# Nanobody replacements against a PIN-family protein from Kroppenstedtia eburnea

Target, a putative toxin-antitoxin system toxin component (possibly one domain): MSENQFRVLVDTSALISAMLFRGESRKFLETILEKHRLVLSTFIISETSRVVAKKFPDQLGFWDRQLSQMSFELVYTPEDFSQLDLPQIRDENDLPILASAVISQPDLIVTGDKDFKSPEIQEYFAIYTPGEFLRFFESEE

Starting nanobody: QVQLVESGGGLVQAEGSLRLSCLVSGDVSPNAIYGWYRQAPGKQREFVARILSIYSIKYADSVRGRFTISKDNSKKTLYLQMGSLQPEDTAVYYCRLQDDGDYWGQGTQVTVSS

Structure prediction before any mutation:
Amino acid sequence: MSENQFRVLVDTSALISAMLFRGESRKFLETILEKHRLVLSTFIISETSRVVAKKFPDQLGFWDRQLSQMSFELVYTPEDFSQLDLPQIRDENDLPILASAVISQPDLIVTGDKDFKSPEIQEYFAIYTPGEFLRFFESEE
Amino acid sequence: QVQLVESGGGLVQAEGSLRLSCLVSGDVSPNAIYGWYRQAPGKQREFVARILSIYSIKYADSVRGRFTISKDNSKKTLYLQMGSLQPEDTAVYYCRLQDDGDYWGQGTQVTVSS
């Protein structure tokens, strides 16, 4: 019995890096898709699509196709999350990701953003960089 | 250098309660997976509970509703509150920590008399 099959929320920059670029950033996403459960929120999908459209417009069609063919659990992030009881985070730009996590209650979050590594946030969530995720969970292959 | 020391085991009557503690020393990541396992005489070690965060707790079916796992990151301590204990809960209980490594404590004996 697998005690370690997890629901994994992936933040916006980690998702873009994994889907558009090859190498190490791709490996953590492949592990999630193969052995775990990818969780995305409506905020994450819309924000990643917005960034791709702005910064990598030639790849927007590829992005849309990959998203439509990918298996994940979708969670709604309301536009107004001021009613949610959110842990404190230093950068207010991270609040929608944090709201997505509070609503979806994932087993863990993959992000490269050090602001998620604060004691306040780690009381609620297990936070991994892509590299940490690979190191911690490769032994389960 | 990571060491795990269990305490709180002992002899208890059926339907009683015990609280196990596991003190973690050394450098350990806040995102480590903490767990409790147990081994009864003549049986294989079995999963009891694990905690990754307050949103990621899993119990074996045999203990769900009777046992509660928790951790205190500031005290580097893992807990198992055991209630409604039955003779079949008699075992050596081990704490486990998984991060870059995989660490086990020495175990603490729990004996439940009828």
């Amino acid at each position: 019995m697998s005690e370690n099959q997890f629901r994994v929320l992936v933040d916006t920059s980690a998702l873009i890096s994994a889907m558009l670029f090859r190498g190490e950033s791709r490996k953590f996403l492949e592990t999630i898709l193969e052995k775990h459960r990818l969780v995305l929120s409506t905020f994450i999908i819309s924000e990643t699509s917005r960034v791709v459209a702005k910064k990598f417009p030639d790849q927007l069609g590829f992005w849309d196709r990959q998203l439509s063919q990918m298996s994940f659990e979708l969670v709604y992030t309301p536009e107004d999350f001021s009613q949610l009881d959110l842990p404190q985070i230093r950068d207010e730009n991270d609040l929608p990701i944090l709201a997505s996590a509070v609503i979806s209650q994932p087993d863990l979050i993959v992000t490269g953003d050090k602001d998620f590594k604060s004691p306040e946030i780690q009381e609620y969530f297990a936070i991994y960089t892509p590299g940490e995720f690979l190191r911690f969970f490769e032994s389960e292959e | 250098q990571v060491q795990l020391v269990e305490s709180g085991g002992g002899l208890v009557q059926a339907e009683g309660s015990l609280r196990l503690s596991c003190l973690v020393s050394g450098d350990v990541s806040p995102n480590a997976i903490y767990g409790w396992y147990r081994q009864a005489p003549g049986k294989q070690r079995e999963f009891v509970a694990r905690i990754l965060s307050i949103y990621s707790i899993k119990y074996a079916d045999s203990v769900r509703g009777r046992f509660t796992i928790s951790k205190d990151n500031s005290k580097k301590t893992l807990y198992l509150q055991m209630g409604s204990l039955q003779p079949e809960d008699t075992a050596v209980y081990y704490c486990r920590l998984q991060d870059d490594g995989d660490y086990w404590g020495q175990g603490t004996q729990v004996t439940v008399s009828s």

The site spans the target's N-terminus, the region around D107 and L108, and a largely aromatic C-terminal stretch from Y124 to F137. Binder CDR2 makes most contacts, while CDR1 and CDR3 reach target F136. Numbering is sequential along each chain and follows no antibody scheme.

All structures are models, and every outcome is a prediction from a computed interface score, not a measurement. Each mutant derives from and is compared with the incumbent, the best design so far.

## 1. L52V/Y55F

Binder L52 rests on target L108 and A126, and binder Y55 on target Q105, Y124 and F125. The mutant ranks worse. F55 keeps the same partners, but V52 only grazes the target, suggesting that valine is too short to fill this hydrophobic space.

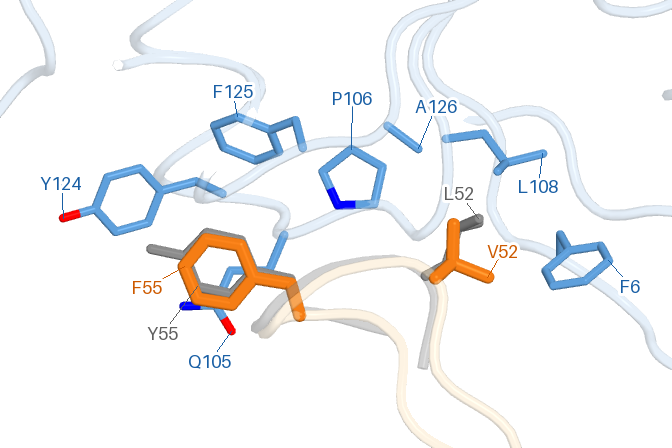
L52V/Y55F near target L108, Y124, F125 and A126, with old side chains gray, new ones orange and target residues blue. Throughout, dashed lines are the polar contacts of just the one model drawn; the text goes by what most predictions agree on, which may be fewer bonds.

## 2. N31L/S53A

Binder N31 hydrogen-bonds to target Y128 and the I127 backbone, and lies against Y128 and F136. Binder S53 bonds to the target's Y124 backbone and touches F125. Predicted binding is improved, and the mutant becomes the incumbent.

L31 gives up the I127 bond, keeps its backbone bond to Y128 and adds contact with target E132. A53 sits against target Y124 and F125. Nearby, binder I54 gains a backbone bond to target E123, and binder R50 a salt bridge to target D107, though a few other contacts lapse. Nonpolar side chains may suit these aromatic surroundings, but neither replacement can be credited alone.

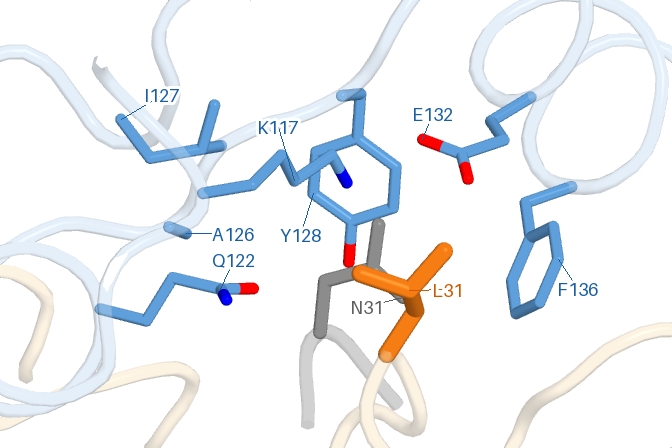
N31L beside target I127, Y128, E132 and F136.

## 3. P30G/K58R

Binder P30 now has no lasting target contact, while K58 bonds to the backbone of target M1 and S2. This mutant is superior by the score, and both replacements are carried forward.

R58 lies against target M1, bonds to the S2 and Q5 backbone and forms a salt bridge with D107. Arginine's broad guanidinium group can serve several acceptors at once, which plausibly helps. G30 makes no stable contact but could relax the loop.

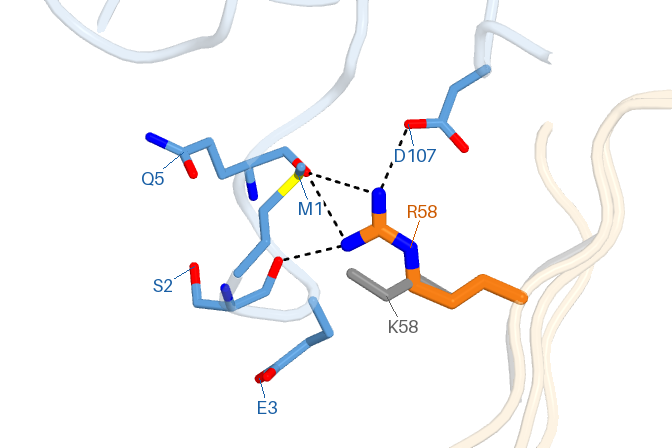
K58R among target M1, S2, Q5 and D107.

## 4. L31H/I33K

Binder L31 contacts target Y128, E132 and F136, and binder I33 contacts target F6 and F137. The mutant is expected to be a weaker binder.

H31 adds hydrogen bonds to target K117, E132 and I127. K33 bonds to the target's F136 backbone but leaves F6, and binder R50 loses its salt bridge. The new bonds may not repay the cost of placing a charge among phenylalanines.

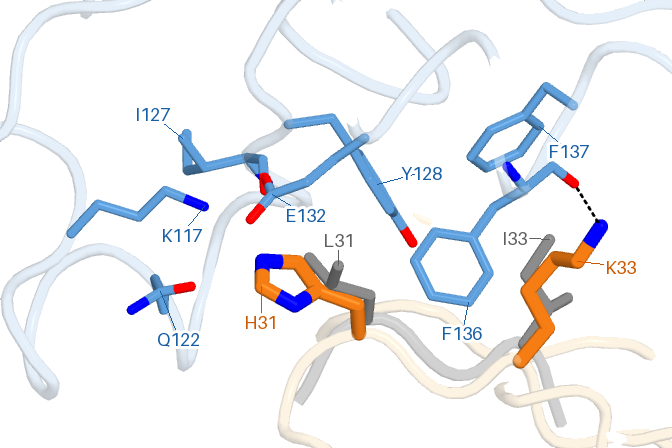
L31H/I33K with target K117, E132, F136 and F137.

## 5. L31Q/A53N

Both replacements introduce amides, where binder L31 meets target Y128 and F136 and binder A53 meets target Y124, F125 and A126. The mutant ranks far worse. No reliable binding mode emerges, so contacts cannot explain the result, although asparagine may crowd the space that alanine fits.

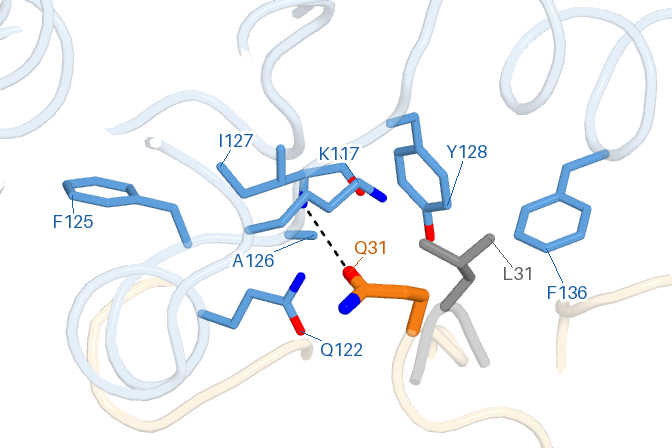
L31Q near target I127, Y128 and F136.

## 6. S29Y/L31I

Binder S29 only brushes target F136, whereas L31 rests against it and against Y128 and E132. Predicted binding is reduced.

Y29 gains contact and a hydrogen bond with target E132, but I31 loses both F136 and the backbone bond to Y128. Isoleucine branches close to the main chain, which may prevent it from seating as leucine does.

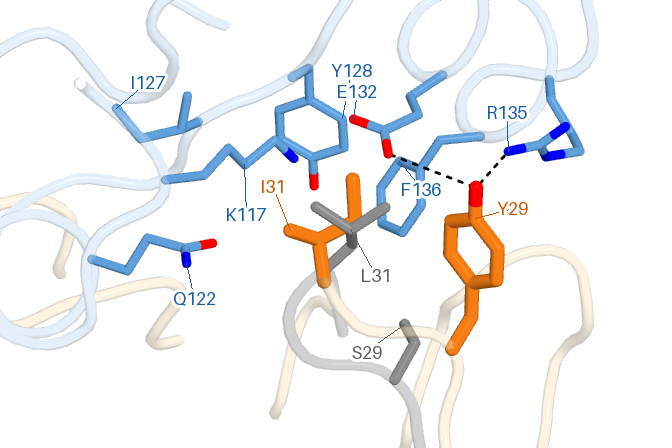
S29Y/L31I beside target Y128, E132 and F136.

## 7. L31I/Y55L

Isoleucine again replaces binder L31 at target Y128, E132 and F136. Binder Y55 lies on target Y124 and F125, with a backbone bond to Y124. The mutant is far inferior by the score.

I31 retains only Y128, while L55 keeps the tyrosine's partners. The larger drop than in mutant 6 could reflect the missing ring at 55, the absence of Y29, or both.

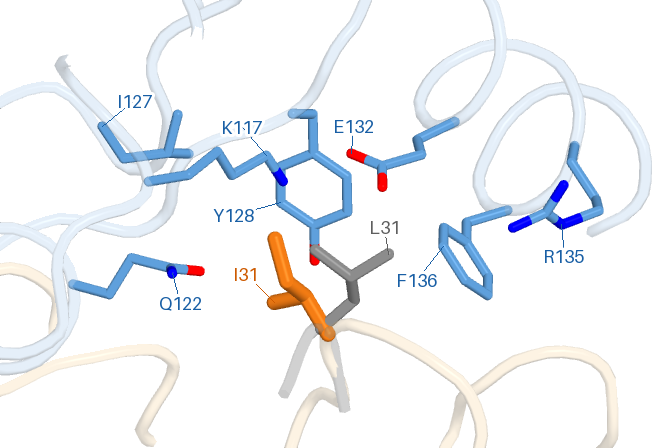
L31I near target Y128, E132 and F136.

## 8. R58Y/Q98N

Binder R58 links the target's N-terminus to D107, and binder Q98 just reaches target F136. The pair ranks worse.

Y58 covers target M1, S2 and E3 and bonds to the M1 backbone, but cannot form a salt bridge. N98 remains marginal, so the lost charge pairing with D107 is the likelier cause.

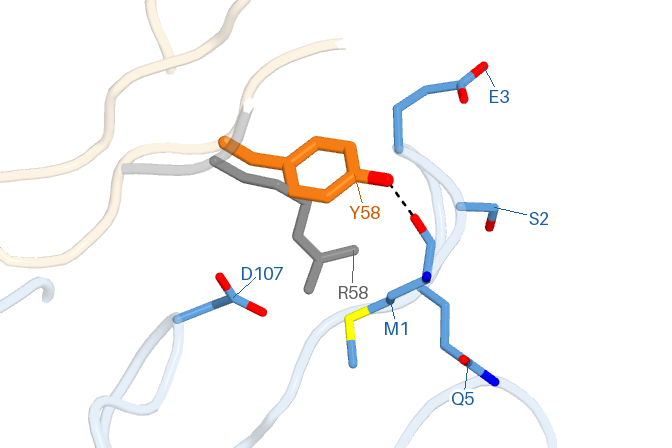
R58Y with target M1, S2, E3 and D107.

## 9. L31Y/R50Y

Tyrosines replace binder L31, beside target Y128 and F136, and binder R50, which bonds to the target's E3 backbone, touches F6 and pairs with D107. A far weaker binder is expected. Its placement is uncertain, leaving excess bulk at 31 and lost charge at 50 as possible causes.

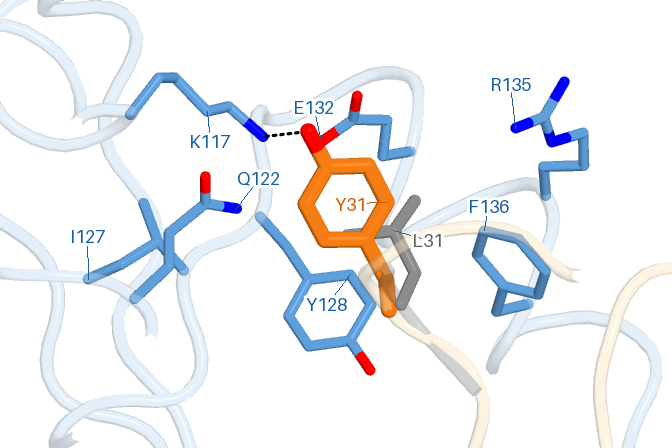
L31Y near target Y128, E132 and F136.

## 10. R50F/L52D

Binder R50 pairs with target D107, and binder L52 occupies the nonpolar surface of target L108 and A126. Predicted binding is greatly reduced, and the complex cannot be modeled dependably. Removing a positive charge near acidic D107 while adding a negative one on a hydrophobic patch is probably unfavorable on both counts.

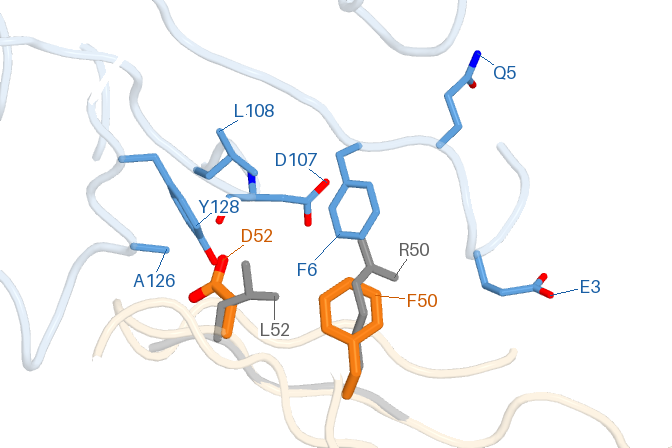
R50F/L52D, laid onto the earlier design's pose, near target F6, D107, L108 and A126.

## 11. L31F/S56M

Binder L31 adjoins target Y128 and F136. Binder S56 sits against target D107 and bonds to its backbone. The mutant ranks far worse, with no trustworthy binding geometry. Both side chains grow and methionine lacks serine's hydroxyl, so crowding or a lost bond may contribute.

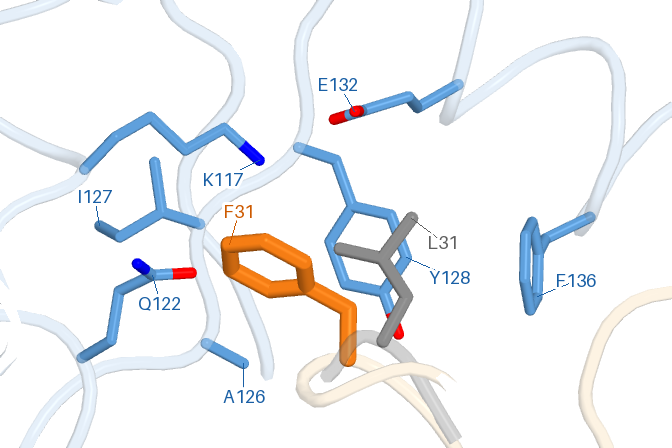
L31F, laid onto the earlier design's pose, near target Y128, E132 and F136.

## 12. L31R/S56T

A positive charge replaces binder L31 at target Y128, E132 and F136, and a methyl group is added to binder S56 at target D107. By the score, the mutant is far inferior.

No convincing complex is obtained. The nearby acidic E132 might seem to invite arginine, but target K117 is also close. Threonine could equally be at fault if position 56 is tight.

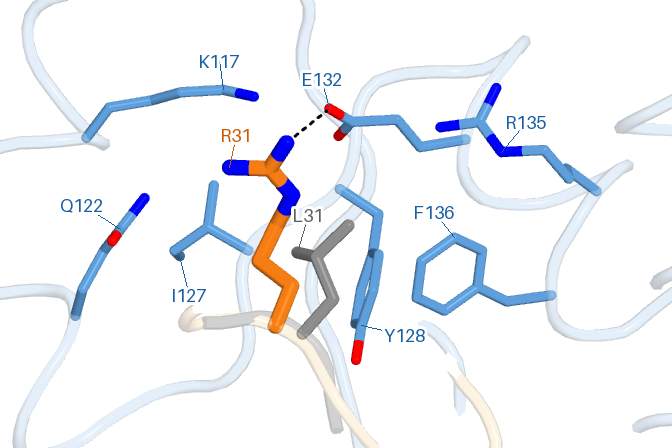
L31R near target K117, Y128, E132 and F136.

## 13. Y55A/D100N

Binder Y55 lies across target Y124 and F125, and binder D100 forms a salt bridge with target R135. The mutant is expected to bind far more weakly.

A55 keeps the backbone bond to Y124 but packs only against F125, and neutral N100 has no persistent partner. Aromatic packing and an ion pair disappear together, and both losses probably count.

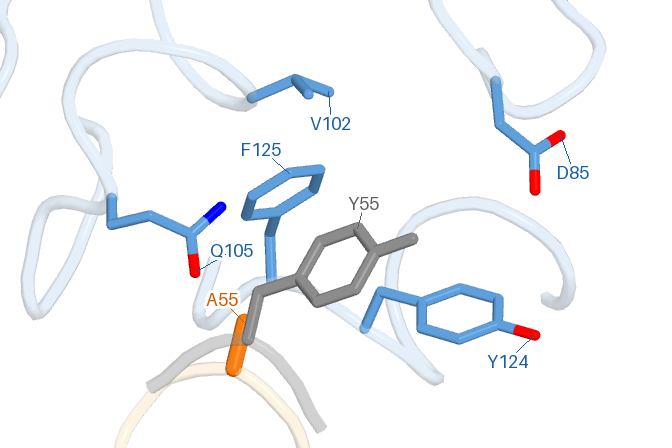
Y55A beside target Y124 and F125.

## 14. L31N/R58K

Two starting residues return, replacing binder L31 at target Y128, E132 and F136 and binder R58 at the target's N-terminus and D107. The mutant ranks worse.

N31 bonds to target K117 and E132 while keeping Y128 and F136, but K58 merely skims target S2 and E3. As in mutant 8, the decline accompanies loss of the arginine's network, suggesting that positive charge alone is insufficient.

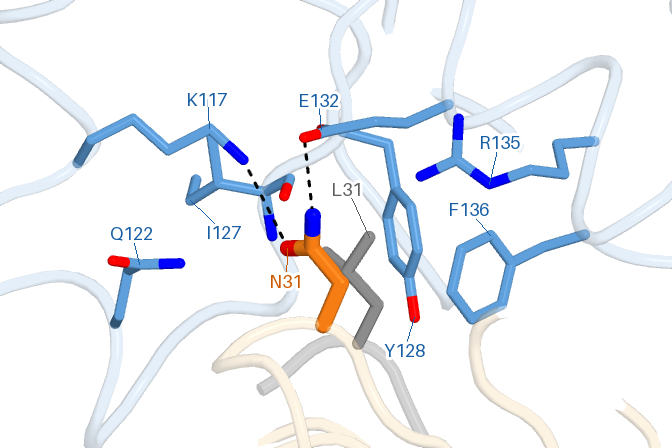
L31N with target K117, Y128, E132 and F136.

## 15. I33F/Y55W

Larger aromatics replace binder I33, which touches target F6 and F137, and binder Y55, which touches target Y124 and F125. Predicted binding is essentially unchanged, and the incumbent stays.

F33 keeps its partners and W55 extends to target P87 and V102, but binder R50 loses its salt bridge to target D107. Both rings appear to be accommodated, with the gain and loss perhaps canceling.

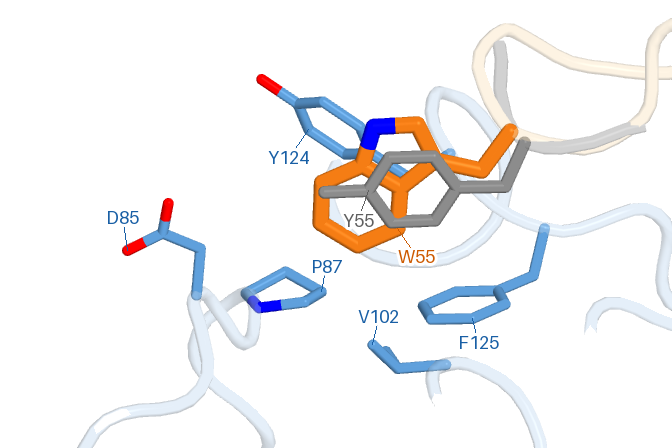
Y55W among target P87, V102, Y124 and F125.

## 16. R50K/Y55I

Binder R50 engages target E3, F6 and D107, while binder Y55 covers target Y124 and F125. The mutant is far inferior by the score and cannot be placed with confidence. Lysine may not reproduce arginine's contacts, and the result matches the other mutants lacking a ring at 55.

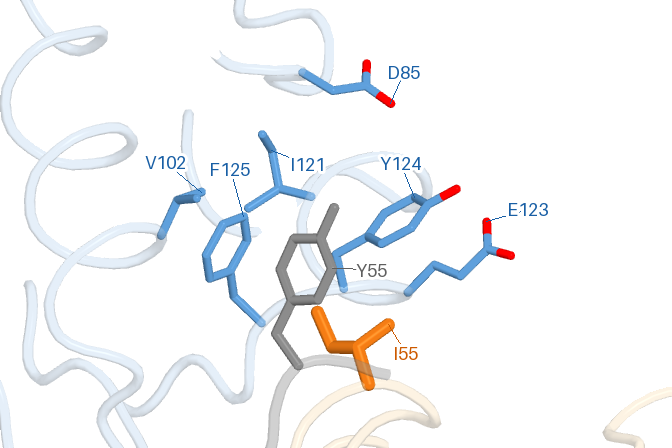
R50K/Y55I, shown at Y55I and laid onto the earlier design's pose, near target Y124 and F125.

## 17. A32G/I57K

Neither binder A32 nor binder I57 holds a lasting contact with the target. The mutant is expected to be a stronger binder and becomes the incumbent.

G32 only grazes target F136, K57 has no regular partner, and binder L52 gains contact with target Y128. These contacts explain little. Glycine may let CDR1 settle, or lysine may complement the acidic target from a distance.

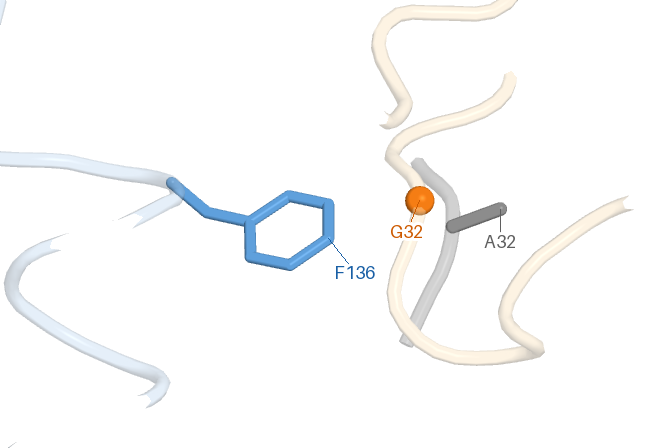
A32G near target F136.

## Final design and target preferences

The best design carries P30G/N31L/A32G/S53A/I57K/K58R and ranks far better than the start, with a confidently predicted interface.

Final sequence: QVQLVESGGGLVQAEGSLRLSCLVSGDVSGLGIYGWYRQAPGKQREFVARILAIYSKRYADSVRGRFTISKDNSKKTLYLQMGSLQPEDTAVYYCRLQDDGDYWGQGTQVTVSS

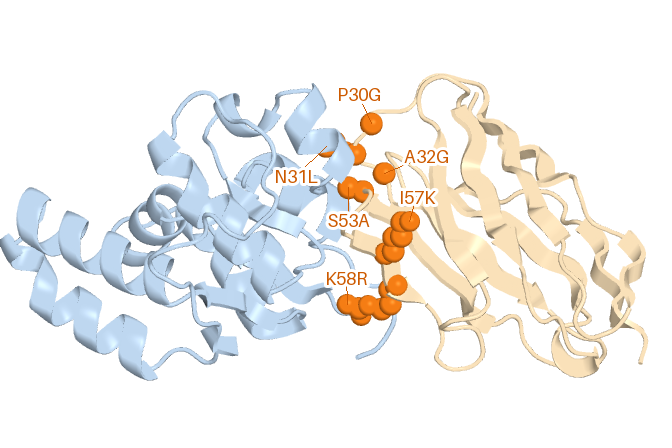
The final complex, with the target pale blue, the binder pale orange and side chains that differ from the start as orange spheres.

Because replacements come in pairs, preferences at single positions are inferences. The predictions favor a hydrophobic center: binder L31 against target Y128 and F136, I33 or possibly phenylalanine against target F6 and F137, and L52 against target L108, A126, Y128 and F137. Small A53 and an aromatic residue at 55, tyrosine or possibly tryptophan, cover target Y124 and F125, while the binder backbone at 54 and 55 bonds to target E123 and Y124.

Around this center, the predictions favor binder R50 and R58 paired with target D107, S56 bonded to that residue's backbone, and binder D100 paired with target R135. Binder G30, G32 and K57 accompany gains despite little direct contact.

They disfavor the tested alternatives to leucine at 31, charge at 33 or 52, a shorter side chain at 52, larger residues at 53 or 56, nonaromatic residues at 55, and loss of either arginine, even to lysine. Extra hydrogen bonds do not appear to compensate for lost hydrophobic packing or salt bridges.